Designing a minibinder for a BolA domain-containing protein

The target is a BolA domain-containing protein from Opisthokonta, or possibly one domain of it.

Target sequence: MVNSEQIEQAIRASLEPVHVEINDLSGGCGQNFDVLIVSQLFKGKTTLARHRLVNSKLKDILKDIHAFTQKSLTPEEWEARSAAKNGTA

Starting binder: NNFSFSSESERDEMAAYFMSKKYYEENKDKFSPPPTDDEIVDSIDSKTFEELYEEFEEFMAQQ

Structure prediction before any mutation:
């Protein structure tokens, strides 16, 4: 059973994130995850290429997860989106 | 212009279009409001993503 700590450790080991958010969508069962990964490694990469990079780096742990979705941003993109998302609880 | 992309980003845009079109046709109820290709790609789980990317690569090999 994969938990959020294992996913976070895998992300930190391979993707050099400056920020990570992990949502367990299965109510704690550890089967469905949605993650936000902020890393300079995504700079200059298309959305498609970012997905391929993440899937490649996390290949071993992703075998044990039913569903994994991602949003992968550069630090600049995340700072811009963070400034825009105030005002909602 | 076959196989003569001006950059890898053009190939990636074609992949995103191909994969998002296939995924969206079977998953329209997951999306509101109408999404961009990148928004669709972001919604695809890693296993389905790899299957669709393999289909894209097969499509490109036949062009």
């Amino acid at each position: 059973m994969v938990n959020s700590e294992q996913i976070e450790q895998a992300i930190r080991a391979s993707l050099e994130p400056v920020h990570v958010e992990i949502n367990d969508l299965s109510g704690g069962c550890g089967q469905n995850f949605d993650v936000l990964i902020v890393s300079q490694l995504f700079k200059g990469k298309t959305t498609l290429a970012r997905h391929r990079l993440v899937n490649s780096k996390l290949k071993d742990i992703l075998k044990d997860i039913h569903a994994f979705t991602q949003k992968s941003l550069t630090p600049e993109e995340w700072e811009a989106r963070s400034a825009a998302k105030n005002g909602t609880a | 212009n076959n196989f003569s992309f001006s950059s890898e980003s053009e190939r990636d845009e074609m992949a995103a279009y191909f994969m998002s079109k296939k995924y969206y046709e079977e998953n329209k109820d997951k999306f509101s409001p109408p999404p961009t290709d990148d928004e669709i790609v972001d919604s695809i789980d890693s296993k389905t993503f790899e299957e669709l990317y393999e289909e894209f690569e097969e499509f490109m090999a036949q062009q």

Every verdict on binding here comes from assessing the interface of a predicted structure, so structures and outcomes alike are computed, not measured.

The starting binder is the first template, the design to edit and compare against. What does D12N/A15L do to it, given that binder Asp12 hydrogen-bonds to target Thr46, and both Asp12 and Ala15 rest against target Leu48?

Result: Predicted affinity decreases, and the template stays. Asn12 still touches Thr46 but loses the hydrogen bond and the Leu48 contact, while Leu15 remains against Leu48. Other contacts shift, with binder Tyr53 letting go of Leu48. The lost bond or the added bulk could be responsible.

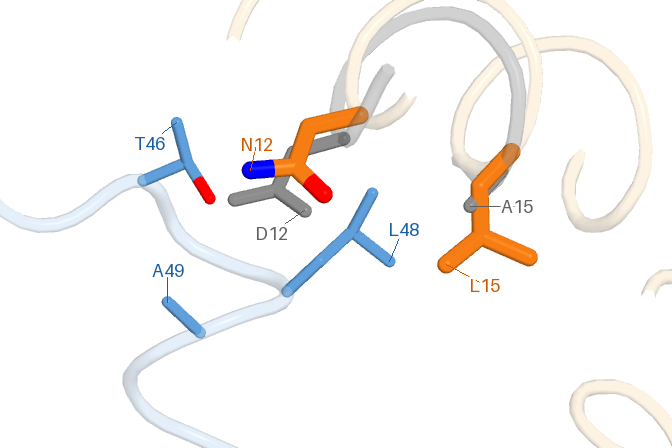
D12N/A15L beside target Thr46, Leu48 and Ala49, with old side chains gray, new ones orange and target residues blue. Only one of the repeated predictions is pictured each time, with dashes for its possible hydrogen bonds; the text follows the consensus of the predictions, so the two can differ.

How does D12V/A16V/S43H/K47L fare? Binder Asp12 bonds to target Thr46, Ala16 and Ser43 graze target Leu48 and Thr69 respectively, and Lys47 hydrogen-bonds to the backbone of target Ile65.

Result: The combination is expected to hurt badly and is dropped. The binder cannot be placed reliably on the target. Valine and leucine side chains cannot form hydrogen bonds, so losing the polar anchors at 12 and 47 is a plausible cause.

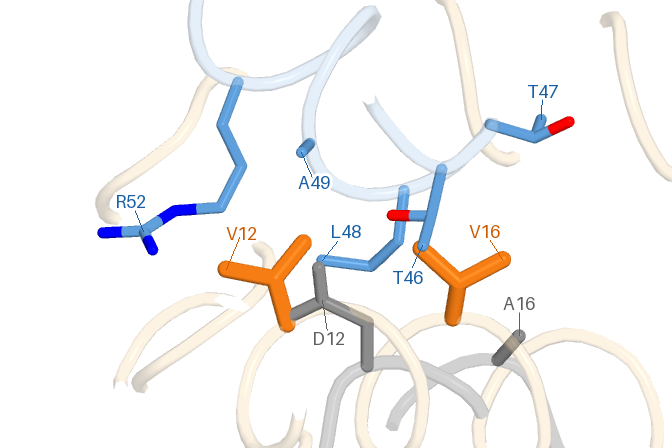
D12V/A16V laid onto the template's pose, near target Thr46, Leu48 and Ala49.

Binder Asp38 lies against target Thr47, and Phe49 nestles among target Leu48, His51 and Arg52. What follows from D38T/F49S?

Result: Predicted affinity decreases sharply, with no dependable binding arrangement. Serine is too small to cover the stretch of target helix that the phenyl ring does, which may explain the loss, though D38T could contribute.

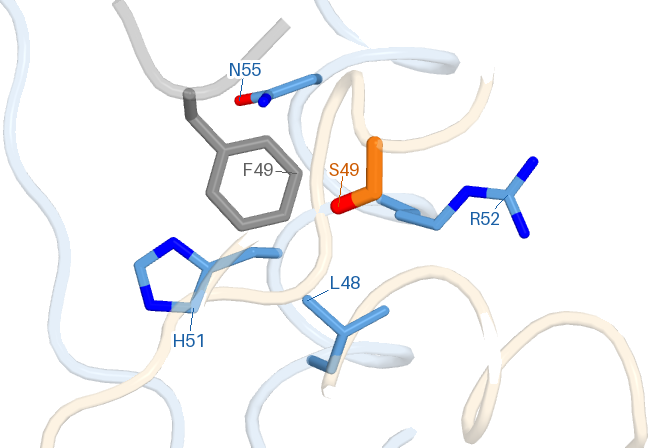
F49S laid onto the template's pose, among target Leu48, His51, Arg52 and Asn55.

What about A15E/D38E, which puts glutamates where binder Ala15 meets target Leu48 and Asp38 meets target Thr47?

Result: There is a large decrease in predicted affinity, and the binder's position becomes uncertain. A charge beside hydrophobic Leu48 may be costly, and the longer acid at 38 may fit poorly.

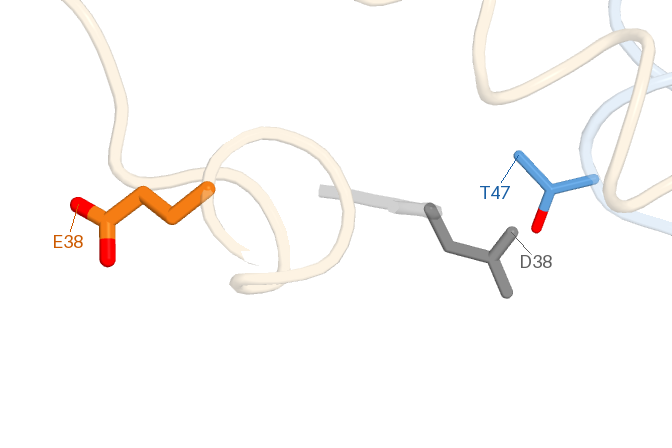
D38E laid onto the template's pose, beside target Thr47.

In the binder's second helix, Val41 touches target Thr47 and His51. In its third, Ser46 lies against target Phe68, their backbones joined by a hydrogen bond. What does V41L/S46A change?

Result: Predicted affinity increases, and this design becomes the template. Leu41 touches Thr47 and target Leu48, while Ala46 keeps the packing and the backbone bond, which needs no hydroxyl. Binder Glu50 gains a salt bridge to target Arg52 as Tyr53 loses its hydrogen bond there. Better hydrophobic fit is a likely reason, but neither substitution is tested alone.

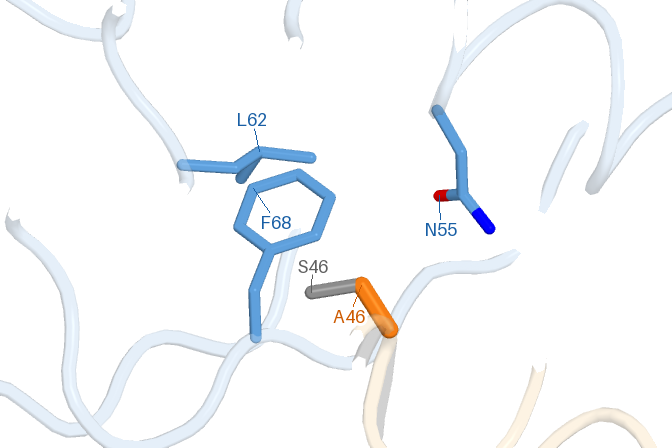
S46A with target Asn55, Leu62 and Phe68.

How does this template respond to L41D/S43D/K47E/E50L? Binder Leu41 covers target Thr47 and Leu48, Ser43 brushes target Thr69, Lys47 bonds to target Ile65, and Glu50 engages target Arg52 and Asn55.

Result: These substitutions are expected to hurt greatly, and no trustworthy complex emerges. Several causes are possible: an acid enters a hydrophobic contact, the hydrogen-bond donor at 47 disappears, and leucine cannot keep the salt bridge.

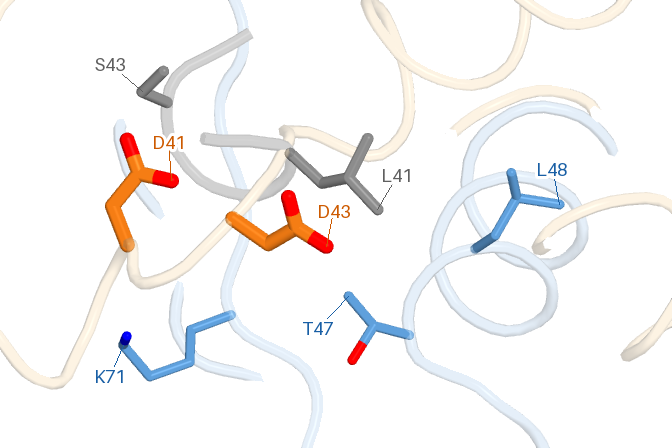
L41D/S43D laid onto the template's pose, near target Thr47, Leu48 and Lys71.

Binder Ile44, in a loop, only skims target Phe68 and Thr69, while Phe49 sits against target Leu48, His51 and Arg52. What is the effect of I44L/F49G?

Result: Predicted affinity decreases steeply, leaving the binding geometry unresolved. Glycine removes the aromatic contact and tends to destabilize helices, so F49G is a likelier cause than the conservative I44L.

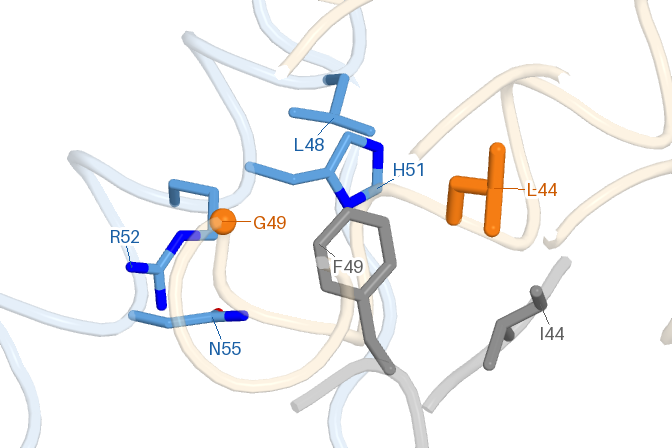
I44L/F49G laid onto the template's pose, with target Leu48, His51, Arg52 and Asn55.

What happens with I44M/E51R, which changes the same loop residue along with binder Glu51, a third-helix residue with no stable target contact?

Result: The pair is expected to hurt considerably and is not kept. Met44 skims the same residues as isoleucine. Binder Glu50 loses its salt bridge to target Arg52 and its packing against target Asn55, although Tyr53 regains its bond to Arg52. Arg51 might distract the neighboring Glu50 or make the surface less welcoming to the target's arginine.

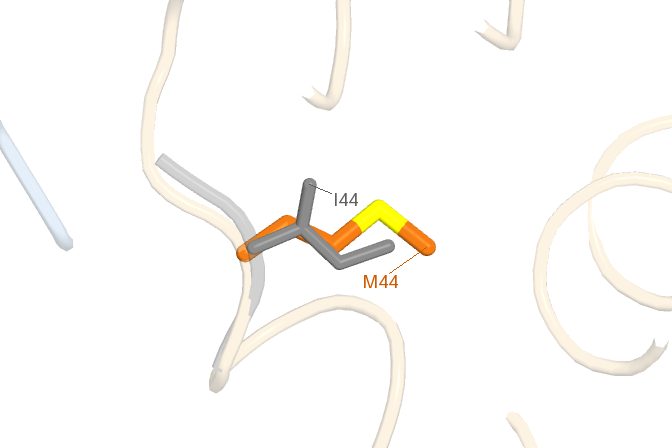
I44M, with no target residue near enough to draw.

And what of S43A/I44M, where binder Ser43 lightly touches target Thr69, and Ile44 sits at the edge of target Phe68 and Thr69?

Result: Predicted affinity increases, and both substitutions enter the template. The contacts are essentially unchanged and do not explain the gain, though alanine may steady the second helix. Since Met44 appears in both this design and the previous one, their difference lies with its partners, S43A and E51R.

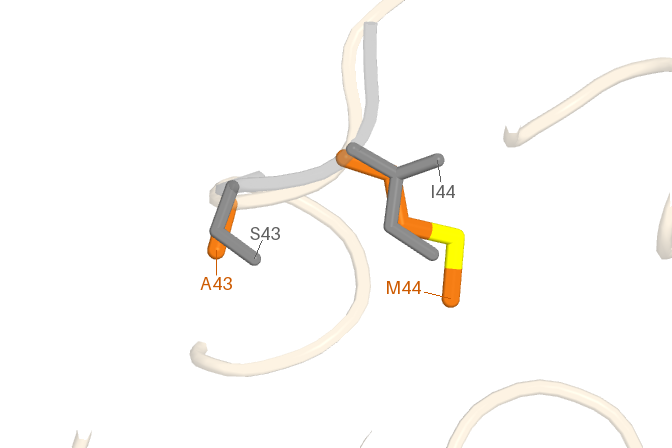
S43A/I44M, with no target residue within drawing range.

Where does D12E/L41M/A43G/E50Q lead? Binder Asp12 bonds to target Thr46, Leu41 covers target Thr47 and Leu48, Ala43 grazes target Thr69, and Glu50 pairs with target Arg52 and Asn55.

Result: Predicted affinity decreases greatly. Met41 adds a contact with target His51, but Glu12 loses the hydrogen bond, Gln50 has no lasting partner, and binder Asp38 leaves Thr47. The lost polar links probably outweigh the added packing, and glycine may loosen the helix.

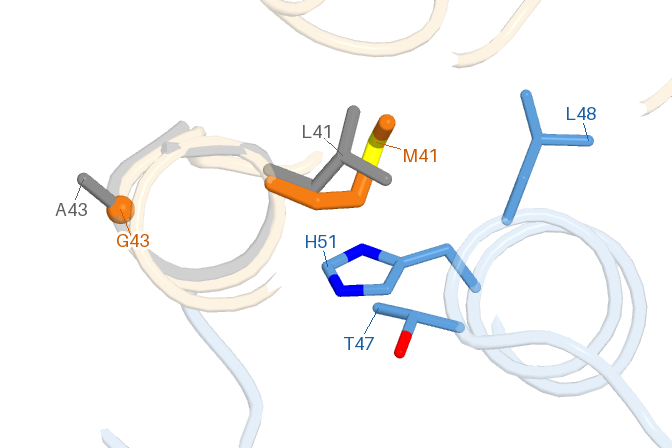
L41M/A43G with target Thr47, Leu48 and His51.

Binder Asp45 rests on target Ala67, while Phe49, Glu50 and Tyr53 surround target Arg52, both rings also touching target Leu48. How does D45W/F49Y/E50K/Y53Q perform?

Result: It is expected to hurt severely, and the binder finds no convincing placement. Lys50 would face a like charge, Gln53 gives up a ring, and positions 45 and 49 must fit larger groups. Any of these could matter.

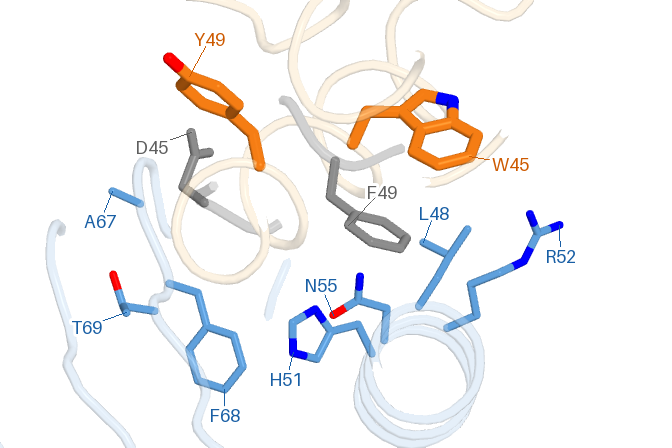
D45W/F49Y with target residues including Leu48, His51, Arg52 and Ala67.

What comes of S4N/S9K/K22R/K28P, at binder positions in the first helix and its flanking loops that have no regular contact with the target?

Result: The set is expected to help and is carried into the template. Lys9 just reaches target Thr46, and the others stay clear, so contacts explain little. An effect on the binder's own fold, such as Pro28 stiffening a loop, is one possibility.

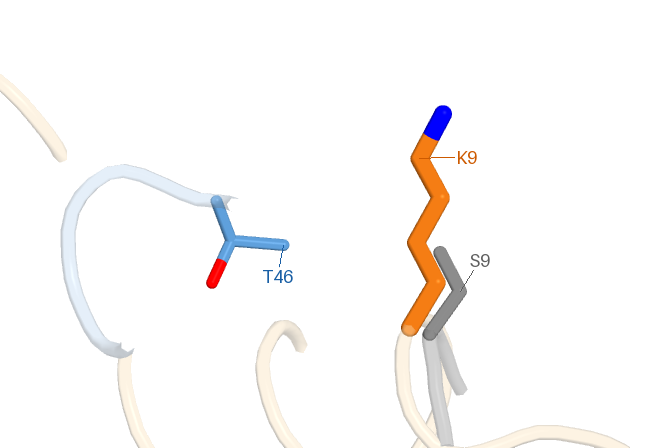
S9K beside target Thr46.

Binder Lys9 now grazes target Thr46 and Asp12 bonds to it, Glu50 links to target Arg52 and Asn55, and Tyr53 touches target Leu48 and bonds to Arg52. What does K9L/D12M/E50Q/Y53L do?

Result: Predicted affinity decreases, so the template is retained. Leu9 and Gln50 make no persistent contact, Met12 lies against target Ala49 instead, and Leu53 keeps only the packing against Arg52. Nonpolar contact seems not to repay the lost hydrogen bonds and salt bridge.

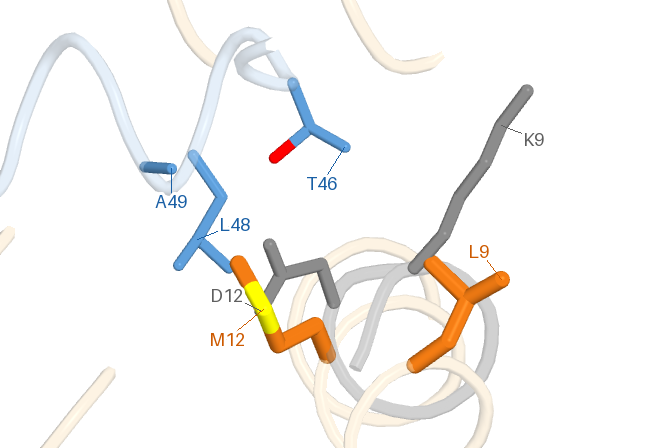
K9L/D12M near target Thr46, Leu48 and Ala49.

How about A16Q/K47I/F49Y/E50I? Binder Ala16 brushes target Leu48, Lys47 bonds to the backbone of target Ile65, Phe49 lies among target Leu48, His51 and Arg52, and Glu50 holds target Arg52 and Asn55.

Result: A large decrease in predicted affinity follows, with no reliable model of the complex. The isoleucines cannot replace the polar links, and the hydroxyl of Tyr49 may lack room or a partner.

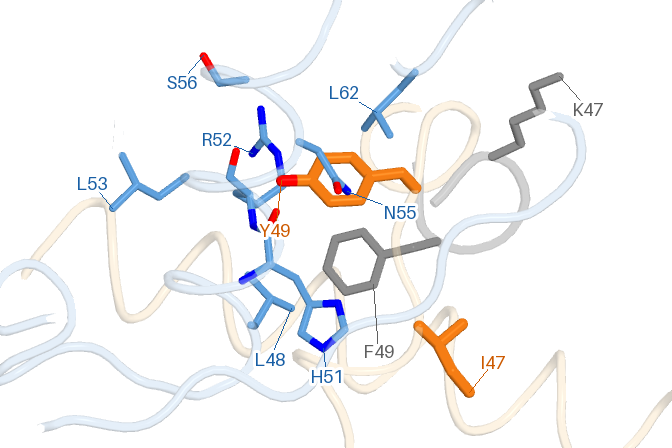
K47I/F49Y laid onto the template's pose, with target residues including His51, Arg52, Asn55 and Leu62.

Binder Ala16, Leu41 and Phe49 all border target Leu48, and Asp45 meets target Ala67. What is the outcome of A16L/L41K/D45Q/F49S?

Result: This design is expected to hurt binding substantially. The binder is modelled in a different pose, where none of the new residues keeps hold of the target. Replacing hydrophobic Leu41 and Phe49 with polar residues probably undoes the original interface.

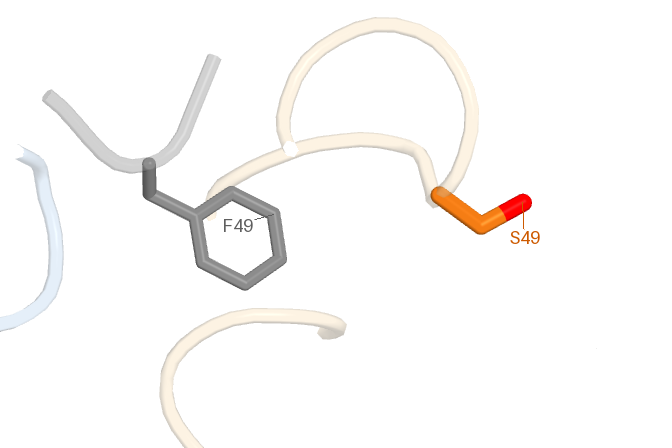
F49S with the template laid onto this design's pose, and no target residue near enough to draw.

What does D12P/A15V/A16G/F49Y bring, when binder Asp12 bonds to target Thr46, Ala15 and Ala16 skim target Leu48, and Phe49 fits against target Leu48, His51 and Arg52?

Result: Predicted affinity decreases markedly, and the binder cannot be positioned with confidence. Proline and glycine may disrupt the first helix. Every design containing Tyr49 fares badly, but always alongside other substitutions, so its own cost is uncertain.

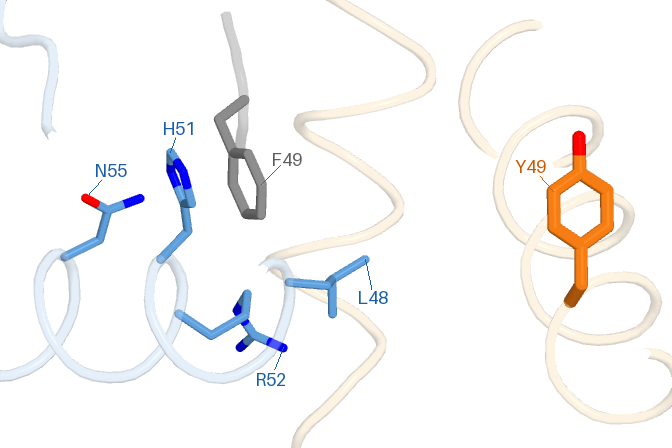
F49Y laid onto the template's pose, among target Leu48, His51, Arg52 and Asn55.

The best design overall carries S4N/S9K/K22R/K28P/V41L/S43A/I44M/S46A. Its predicted affinity is far above the starting binder's, and its interface is modelled with confidence.

Final binder: NNFNFSSEKERDEMAAYFMSKRYYEENPDKFSPPPTDDEILDAMDAKTFEELYEEFEEFMAQQ

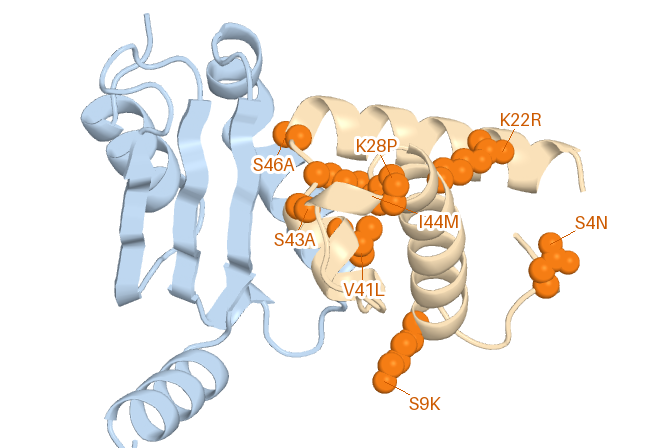
The final complex, with the target pale blue, the binder pale orange and side chains that differ from the start as orange spheres.

The predictions favor a binder that covers the target helix at Thr47, Leu48, His51 and Arg52 with hydrophobic and aromatic side chains: leucine at binder position 41, phenylalanine at 49 and tyrosine at 53. Alongside, a small Ala46 lies against target Phe68 and bonds to its backbone, while Asp45 rests on target Ala67.

They also favor polar anchors around that patch: binder Asp12 to target Thr46, Asp38 to target Thr47, Lys47 to the backbone of target Ile65, and Glu50 to target Arg52 and Asn55. Binder Asp42 links to target His51 and Lys71, though no design tests it.

The predictions argue against shrinking Phe49, placing charges at 15 or 41, adding positive charge at 50 or 51, trading polar anchors for hydrophobic residues, and putting glycine or proline into the helices. Each lesson is inferred from substitutions made in groups. The predicted gains come from modest changes at the interface and from substitutions away from it, with the anchoring side chains left in place.